The starting design is an antibody Fv that sits across a strand, a helical stretch and a loop of its target, a DUF3139 domain-containing protein from an unclassified Exiguobacterium. Its heavy chain (HC) makes most of the interface, with the light chain (LC) at one side.

Target sequence: MKKRTFYTFTMLLVLTATVTGALTYKHSHYDEKQEFSKTIDTYLRESNYQQQILTREIMRDSKMGEYFAEVIFKDEPDNTYEIYEIGKGNFKVYGYKNGVEIINRNEAKYITYQE

Starting design: VH: EVQLVQSGAEVKKPGASVKVSCKASGYDFTNYLLYWVRQAPGQGLEWIGEIFPEFGTTNFNEKFKSRATLTVDTSTSTAYLELSSLRSEDTAVYYCARVGLNIYWGQGTLVTVSS VL: DIQMTQSPSSLSASVGDRVTITCKASQNIKNYLAWFQQKPGKAPKGLIRSASTLESGVPSRFSGSGSGTDFTLTISSLQPEDFATYYCQQSYSNPPTFGQGTKVEIK

Co-folded model of the target and the binder:
């Protein structure tokens, strides 16, 4: 048996496993983002917010690994909202101004009830 | 970088229609509100309407509502303004603009309406 | 519709001057006001959003202030590249409306 044939076969197996692992990881994360995007868009439509959207972006919390939507509404251009799914069809909406959470609904009308 | 590249200048006769295109690049086209604004020669700016590409939702200035149509093609990241029943007072530079934390304008499209 | 009235309609100034442009809304628009710069033959360029927030890449000599109905754009030390027409725009109520513009010219 030739050592070169053994190394070639072994390197092909490692390369194939590495490539397969990378493609599976990439595909899985793409699908998760798209599924979350559909969920958030359904929430926005059912809440009748779609006419008020200035920007909408799907983000991932690097520490927690969960997706959220970052939304700016036309009638509150200084406020940034973060929308999380906290259960099946249940959403928590946080409002921020200059990185500081807003808890007063008079200042951030799109936030969900806190408590 | 964010870029909005508009179609070239057009010359039309009264009663015709015009369709102006706005091709976006450098950002996720579906995440941002788009304005259409015009400017007659030597005059100020006039808002025509807006479209949010992800939902296709539109709002119009009542002045244009019966004659203006806003559409998008998300596969090409392109927005369209169609203005029908043209008159001489529709002669203007037509702009698209991506609205957000920063606003980015297309280069403008001159539409000239003359007999 | 909310009317936006700018003052003055035009002004002449020298390089280094402090320039102040005002914009008055016909009703309370909170801080939902933007300022734009437009040079001849060019598209408008965003300067200020939300009455006082500088857009990215805009020089710090530009500043905005005000809320409610009265707003001000200030250029602390006018530069040669600042000769342009300036517009305010409200986004509080549809349709968004623009001021008639203020032309800043070299004296």
């Amino acid at each position: 048996m030739k050592k070169r044939t053994f190394y070639t076969f072994t390197m092909l197996l490692v390369l194939t496993a590495t490539v397969t692992g990378a493609l599976t990881y990439k595909h899985s994360h793409y699908d998760e983002k798209q599924e979350f995007s559909k969920t958030i868009d359904t929430y926005l439509r059912e809440s009748n917010y779609q006419q008020q959207i200035l920007t909408r972006e799907i983000m991932r919390d690097s520490k927690m690994g969960e997706y959220f939507a970052e939304v700016i509404f036309k009638d509150e251009p200084d406020n940034t909202y973060e929308i999380y799914e906290i259960g099946k069809g249940n959403f928590k909406v946080y409002g921020y101004k200059n990185g500081v959470e807003i808890i007063n609904r008079n200042e951030a009308k799109y936030i969900t009830y806190q408590e | 970088e964010v870029q909005l590249v508009q179609s070239g200048a057009e010359v039309k006769k009264p009663g015709a229609s015009v369709k102006v295109s706005c091709k976006a690049s450098g950002y996720d086209f579906t995440n941002y509100l788009l304005y259409w604004v015009r400017q007659a020669p030597g005059q100020g700016l006039e808002w025509i309407g807006e479209i949010f590409p992800e939902f296709g939702t539109t709002n119009f200035n009542e002045k244009f509502k019966s004659r203006a149509t806003l559409t998008v093609d998300t596969s090409t990241s392109t927005a369209y303004l169609e203005l029908s029943s043209l008159r001489s007072e529709d002669t203007a530079v037509y702009y698209c603009a991506r609205v957000g934390l920063n606003i980015y304008w297309g280069q403008g499209t001159l539409v000239t309406v003359s007999s | 519709d909310i009317q936006m009235t700018q003052s003055p309609s035009s002004l002449s100034a020298s390089v280094g001057d402090r320039v102040t442009i005002t914009c008055k809304a016909s009703q309370n628009i909170k801080n939902y006001l933007a300022w734009f710069q437009q040079k001849p033959g060019k598209a408008p360029k965003g300067l200020i959003r939300s009455a006082s927030t500088l857009e990215s890449g805009v020089p710090s000599r530009f500043s905005g202030s005000g809320s409610g109905t009265d707003f001000t754009l200030t250029i602390s030390s006018l530069q040669p590249e600042d000769f342009a027409t300036y517009y305010c725009q409200q986004s509080y109520s549809n349709p968004p409306t623009f001021g008639q513009g203020t032309k800043v010219e070299i004296k």

Residues marked HC or LC belong to the binder, and numbering runs sequentially along each chain rather than by an antibody scheme. All structures are computed, and each outcome comes from comparing predictions, with nothing measured.

In CDR-H1, HC Asn31 and HC Leu33 pair backbone to backbone with target Arg56 and Leu54 on the strand. In CDR-H2, HC Phe52 rests on target Ile53 and Arg56, HC Phe55 lies against the helical stretch, and HC Glu50 forms a salt bridge with target Lys74. The LC meets the target loop at Asp75, Pro77 and Asp78. This design is the first running best.

Round 1 combines HC Y32H and LC S91N, which in silico should sharply lower affinity for the target. HC Tyr32 rests on target Thr55, while LC Ser91 in CDR-L3 has no lasting contact. The variant cannot be placed reliably on the target, so its contacts offer no explanation and neither substitution can be singled out.

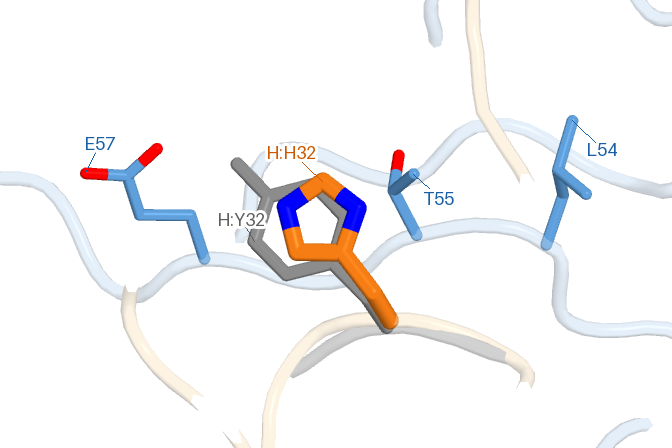
HC Y32H beside target Leu54, Thr55 and Glu57, with the old side chain in gray, the new one in orange and target residues in blue. The close-ups each come from a single predicted structure, whose polar contacts are dashed; the text follows the consensus of the predictions, so the two can differ.

With HC F52L in round 2, the design likely ranks far below the running best as a binder. The phenylalanine ring covers target Ile53 and Arg56, and with leucine no dependable binding arrangement emerges. Leucine is still hydrophobic, which suggests that the ring's breadth or flatness matters.

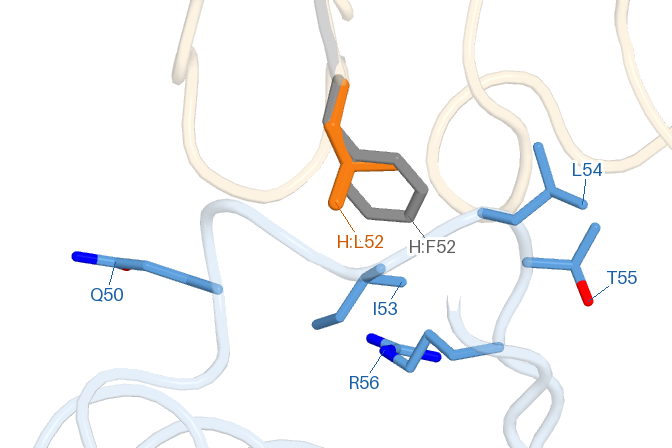
HC F52L near target Gln50, Ile53 and Arg56.

In round 3, HC N31D is predicted to make the design a tighter binder than the running best. Asparagine hydrogen-bonds to target Arg56; aspartate keeps the backbone pairing and forms a salt bridge with that arginine. Neighbouring HC Tyr32 also gains a hydrogen bond to target Glu57. Adding a complementary charge with almost no change of shape probably explains the gain, and the substitution is carried forward.

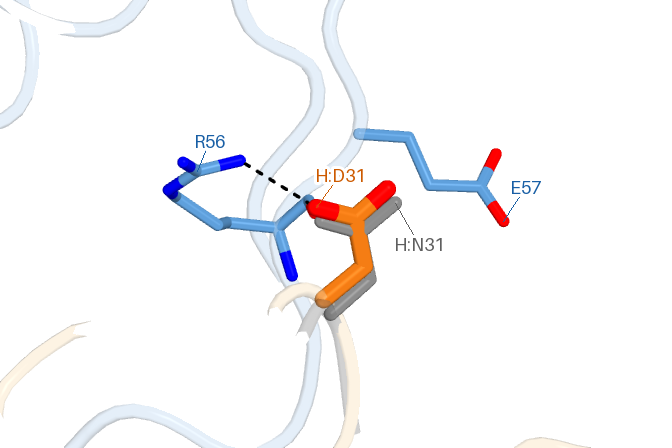
HC N31D with target Arg56 and Glu57.

Round 4 pairs HC E50K with HC T58H, and in silico affinity should fall steeply. HC Glu50 is the salt-bridge partner of target Lys74, whereas HC Thr58 only grazes target Gln51. The variant has no trustworthy placement. Repulsion between two lysines is a plausible cause, although the substitutions are not tested apart.

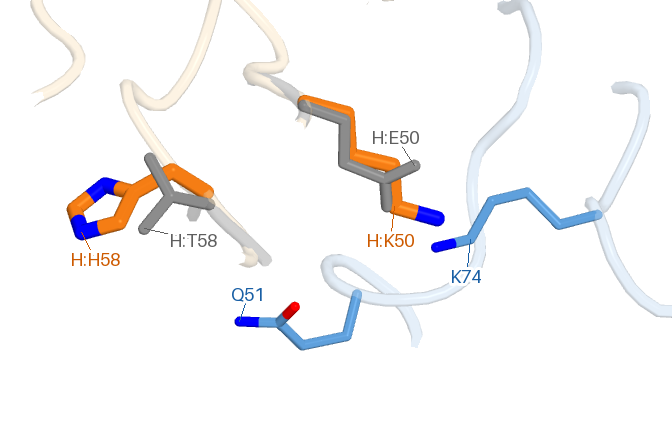
HC E50K and HC T58H, overlaid on the earlier design's pose, with target Gln51 and Lys74.

With HC F52S in round 5, the design is expected to rank far below the running best. The model no longer settles on a complex. A small polar serine presumably leaves bare the surface of target Ile53 and Arg56 that the ring covers.

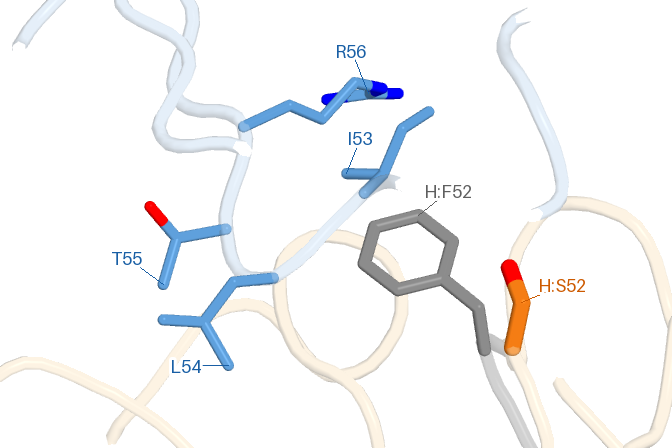
HC F52S, overlaid on the earlier design's pose, with target Ile53 through Arg56.

In round 6, HC Y32F and LC Y32F together make a tighter predicted binder than the running best. HC Phe32 stays on target Thr55 and lies against Glu57, to which the tyrosine made a hydrogen bond. LC Phe32 gives up a hydrogen bond to the backbone of target Asp75 but remains against Asp75 and Pro77. The rings seem to do the useful work, perhaps because the hydroxyls' bonds do not repay the cost of shedding water. Both substitutions are carried forward, their separate shares unknown.

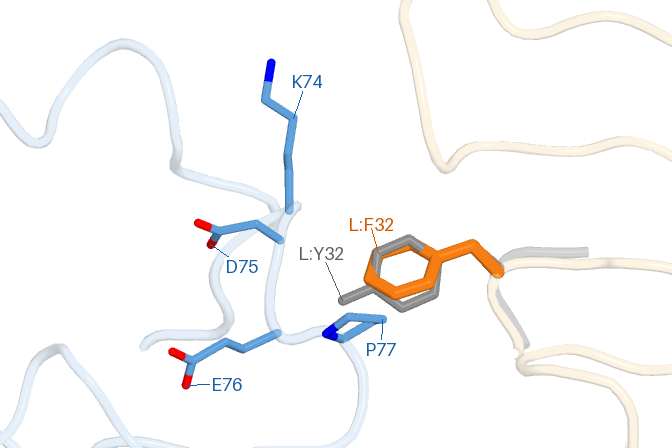
LC Y32F beside target Lys74, Asp75, Glu76 and Pro77.

Round 7 tries HC D31K, which in silico should greatly lower affinity. HC Asp31 bridges to target Arg56 while also lying close to the negative Glu57. Lysine might in principle suit that glutamate, but the variant finds no convincing fit. The arginine appears to be the partner that sets the preferred charge here.

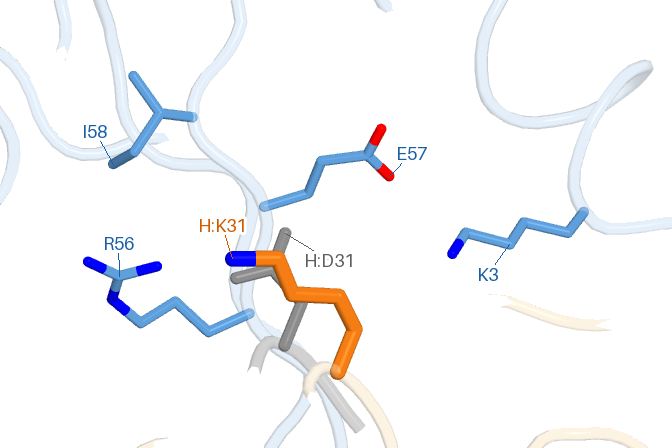
HC D31K with target Lys3, Arg56, Glu57 and Ile58.

With HC L33Y and HC N59V in round 8, the design likely ranks far below the running best. HC Leu33 pairs with the backbone of target Leu54 and nestles against Leu54 and Lys74, while HC Asn59 hydrogen-bonds to target Gln51. The variant's position on the target is uncertain. Tyrosine may crowd the strand pairing, and valine's side chain cannot hydrogen-bond, so either could contribute.

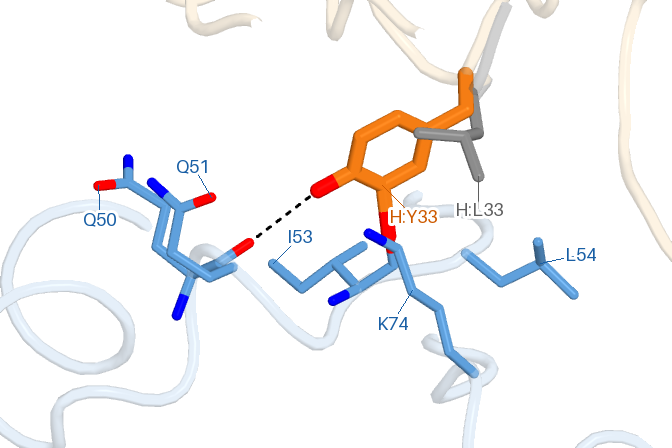
HC L33Y near target Ile53, Leu54 and Lys74.

In round 9, HC D31T is predicted to make the design a much looser binder, without a well-defined complex. Threonine cannot keep the salt bridge to target Arg56. That may not be the whole reason, since the starting design docks with a neutral asparagine here. Threonine's branching next to the backbone may also disturb the strand pairing.

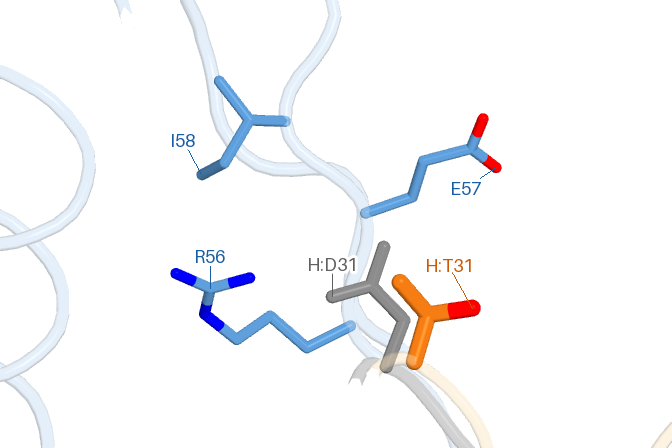
HC D31T beside target Arg56, Glu57 and Ile58.

Round 10 brings HC F52I, and computed affinity drops sharply. As with leucine and serine, no reliable docking remains once the ring leaves target Ile53 and Arg56. With both aliphatic and small polar replacements faring badly, the position seems to need an aromatic face.

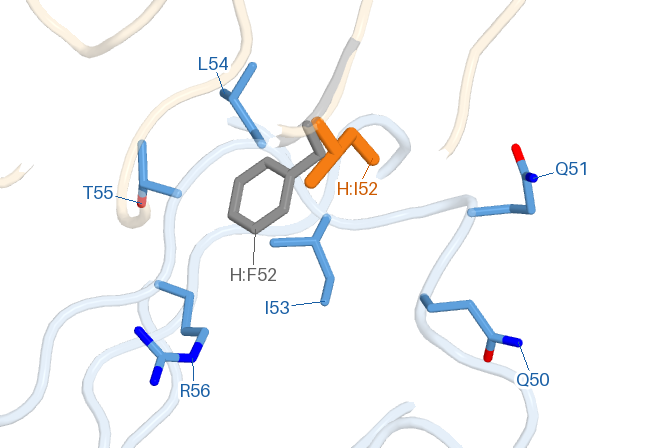
HC F52I, overlaid on the earlier design's pose, near target Gln50, Ile53 and Arg56.

With HC F32M in round 11, the design likely ranks below the running best. Methionine still touches target Thr55 but loses Glu57, and HC Asp31 loses its contact with Glu57 too. Although this separates two negative charges, the reduced packing along the strand apparently costs more.

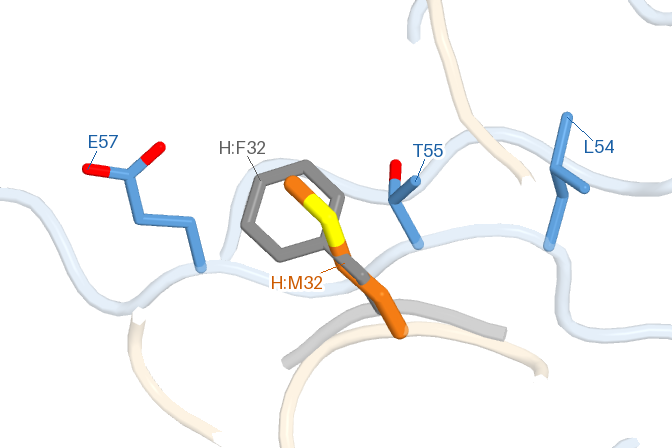
HC F32M with target Leu54, Thr55 and Glu57.

In round 12, HC E54R is expected to make the design a tighter binder than the running best. The glutamate forms a salt bridge with target Arg56 but sits close to the negative Asp41. Arginine reverses this arrangement, bridging to target Asp41 and hydrogen-bonding to Ser37 while lying near the positive Arg56. HC Phe52 also loses its contact with target Arg56. The new links to the helix seem to outweigh these costs, perhaps because HC Asp31 already supplies a countercharge for the target arginine. The substitution is carried forward.

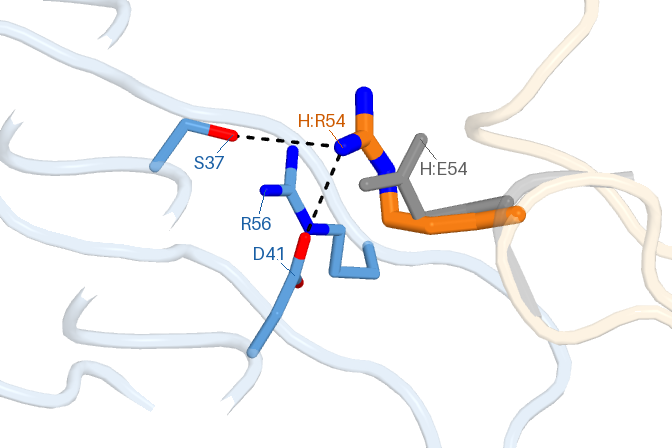
HC E54R with target Ser37, Asp41 and Arg56.

Round 13 combines HC V99I and LC T53I, which in silico should leave affinity about the same. In CDR-H3, HC Ile99 leans on target Leu54 just as valine does, and LC position 53 makes no persistent contact with either side chain. Neither substitution is kept.

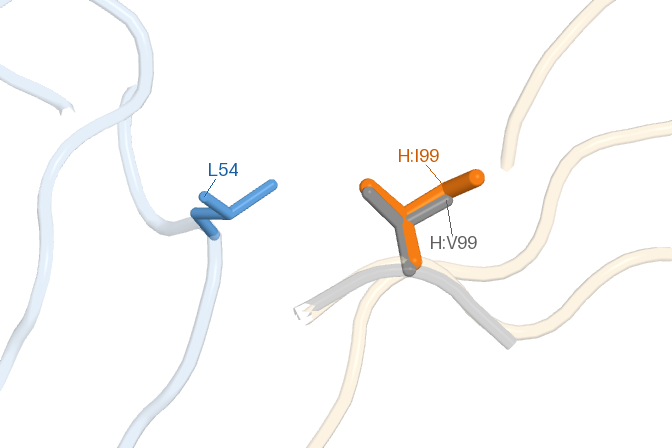
HC V99I beside target Leu54.

With HC F55L in round 14, the design is predicted to rank far below the running best. The phenylalanine spans target Asp41, Leu44, Arg45, Gln50 and Ile53. Leucine keeps the polar neighbours and adds a backbone hydrogen bond to target Arg45, but no longer reaches the hydrophobic Leu44 and Ile53. HC Phe32 also comes away from target Glu57. The ring's reach into that hydrophobic patch probably anchors the loop.

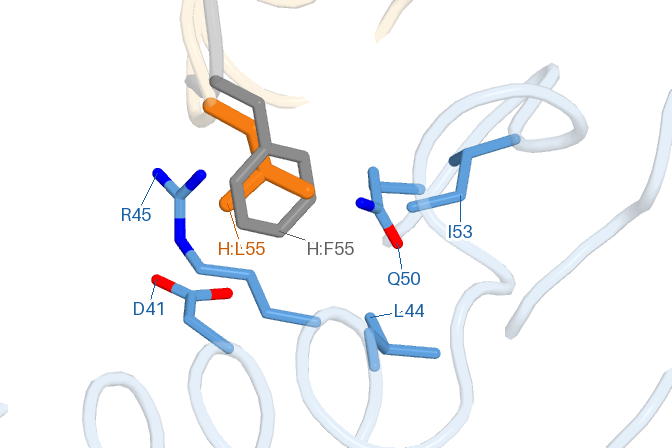
HC F55L among target Asp41, Leu44, Arg45, Gln50 and Ile53.

In round 15, HC G56V and HC V99I make the modelled binder neither noticeably tighter nor looser. HC position 56 does not engage the target consistently as glycine or valine, and HC Ile99 again simply keeps the contact with target Leu54. The running best is unchanged.

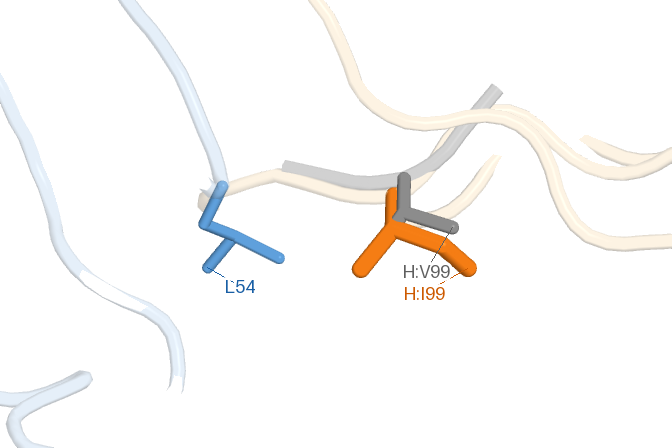
HC V99I with target Leu54.

Round 16 tests LC T53I alone, which in silico should not appreciably alter affinity. The isoleucine brushes target Asp78, where threonine has no regular contact, and framework residue LC Arg49 loses its salt bridge to that aspartate. The bridge may contribute little, or the changes may cancel. The substitution is not kept.

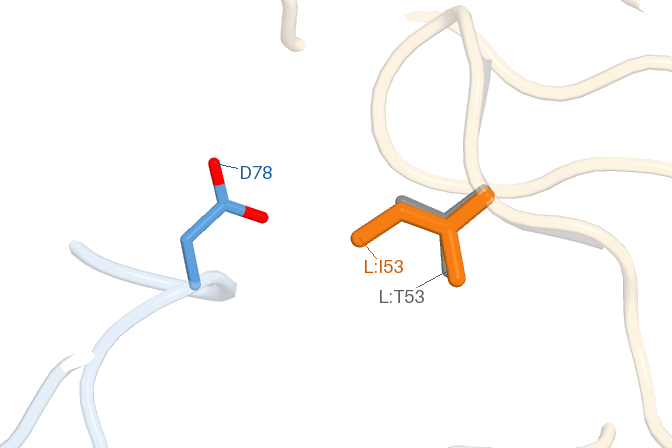
LC T53I near target Asp78.

With HC L33W and HC R54H in round 17, the design likely ranks far below the running best. No clear binding mode is predicted. Tryptophan may be too large for leucine's place against target Leu54 and Lys74, and a shorter, mostly neutral histidine is unlikely to reproduce arginine's links to target Ser37 and Asp41. The two effects cannot be separated.

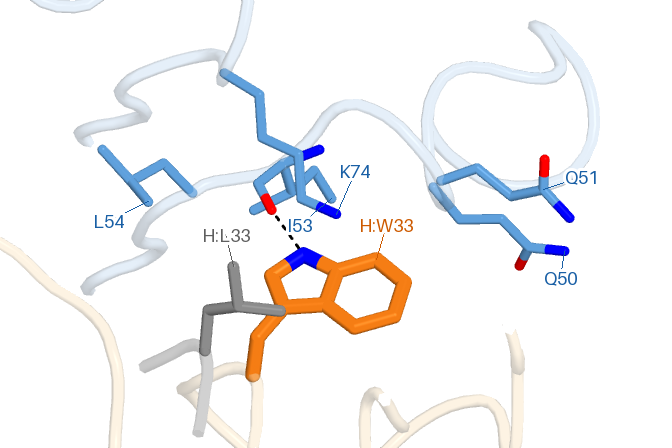
HC L33W near target Ile53, Leu54 and Lys74.

The best design overall is the one from round 12, carrying HC N31D, HC Y32F, HC E54R and LC Y32F. It is predicted to bind far better than the starting design, and its interface is modelled with confidence.

Final design: VH: EVQLVQSGAEVKKPGASVKVSCKASGYDFTDFLLYWVRQAPGQGLEWIGEIFPRFGTTNFNEKFKSRATLTVDTSTSTAYLELSSLRSEDTAVYYCARVGLNIYWGQGTLVTVSS VL: DIQMTQSPSSLSASVGDRVTITCKASQNIKNFLAWFQQKPGKAPKGLIRSASTLESGVPSRFSGSGSGTDFTLTISSLQPEDFATYYCQQSYSNPPTFGQGTKVEIK

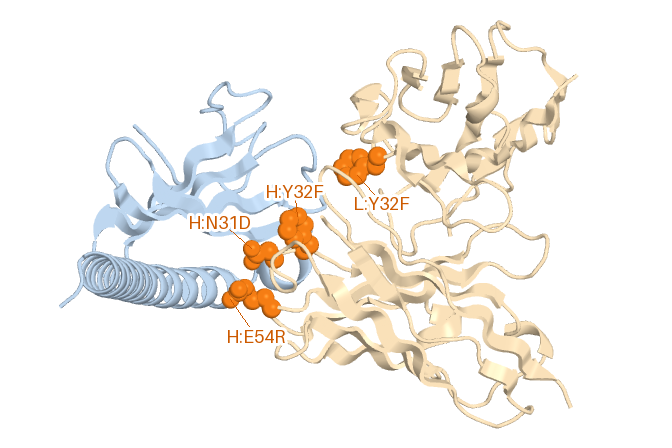
The whole final complex, with the target in pale blue, the binder in pale orange and side chains that differ from the start as orange spheres.

Against this target, the predictions favor a binder that pairs its backbone with the strand at Leu54 and Arg56 and matches the charges around it. That means aspartate at HC 31 for target Arg56, arginine at HC 54 for target Asp41 and Ser37, and probably glutamate at HC 50 for target Lys74. They also favor aromatic rings at HC 52 and HC 55, covering target Ile53 and Leu44, and phenylalanine at position 32 of both chains, a gain seen only as a pair.

The changes to avoid are aliphatic or small replacements for the HC 52 ring, leucine at HC 55, methionine at HC 32, and lysine or threonine at HC 31. Leucine is the safer choice at HC 33, although bulky aromatics there appear only alongside other substitutions. Extra hydrophobic bulk at HC 56, HC 99 or LC 53 is tolerated but brings no predicted gain.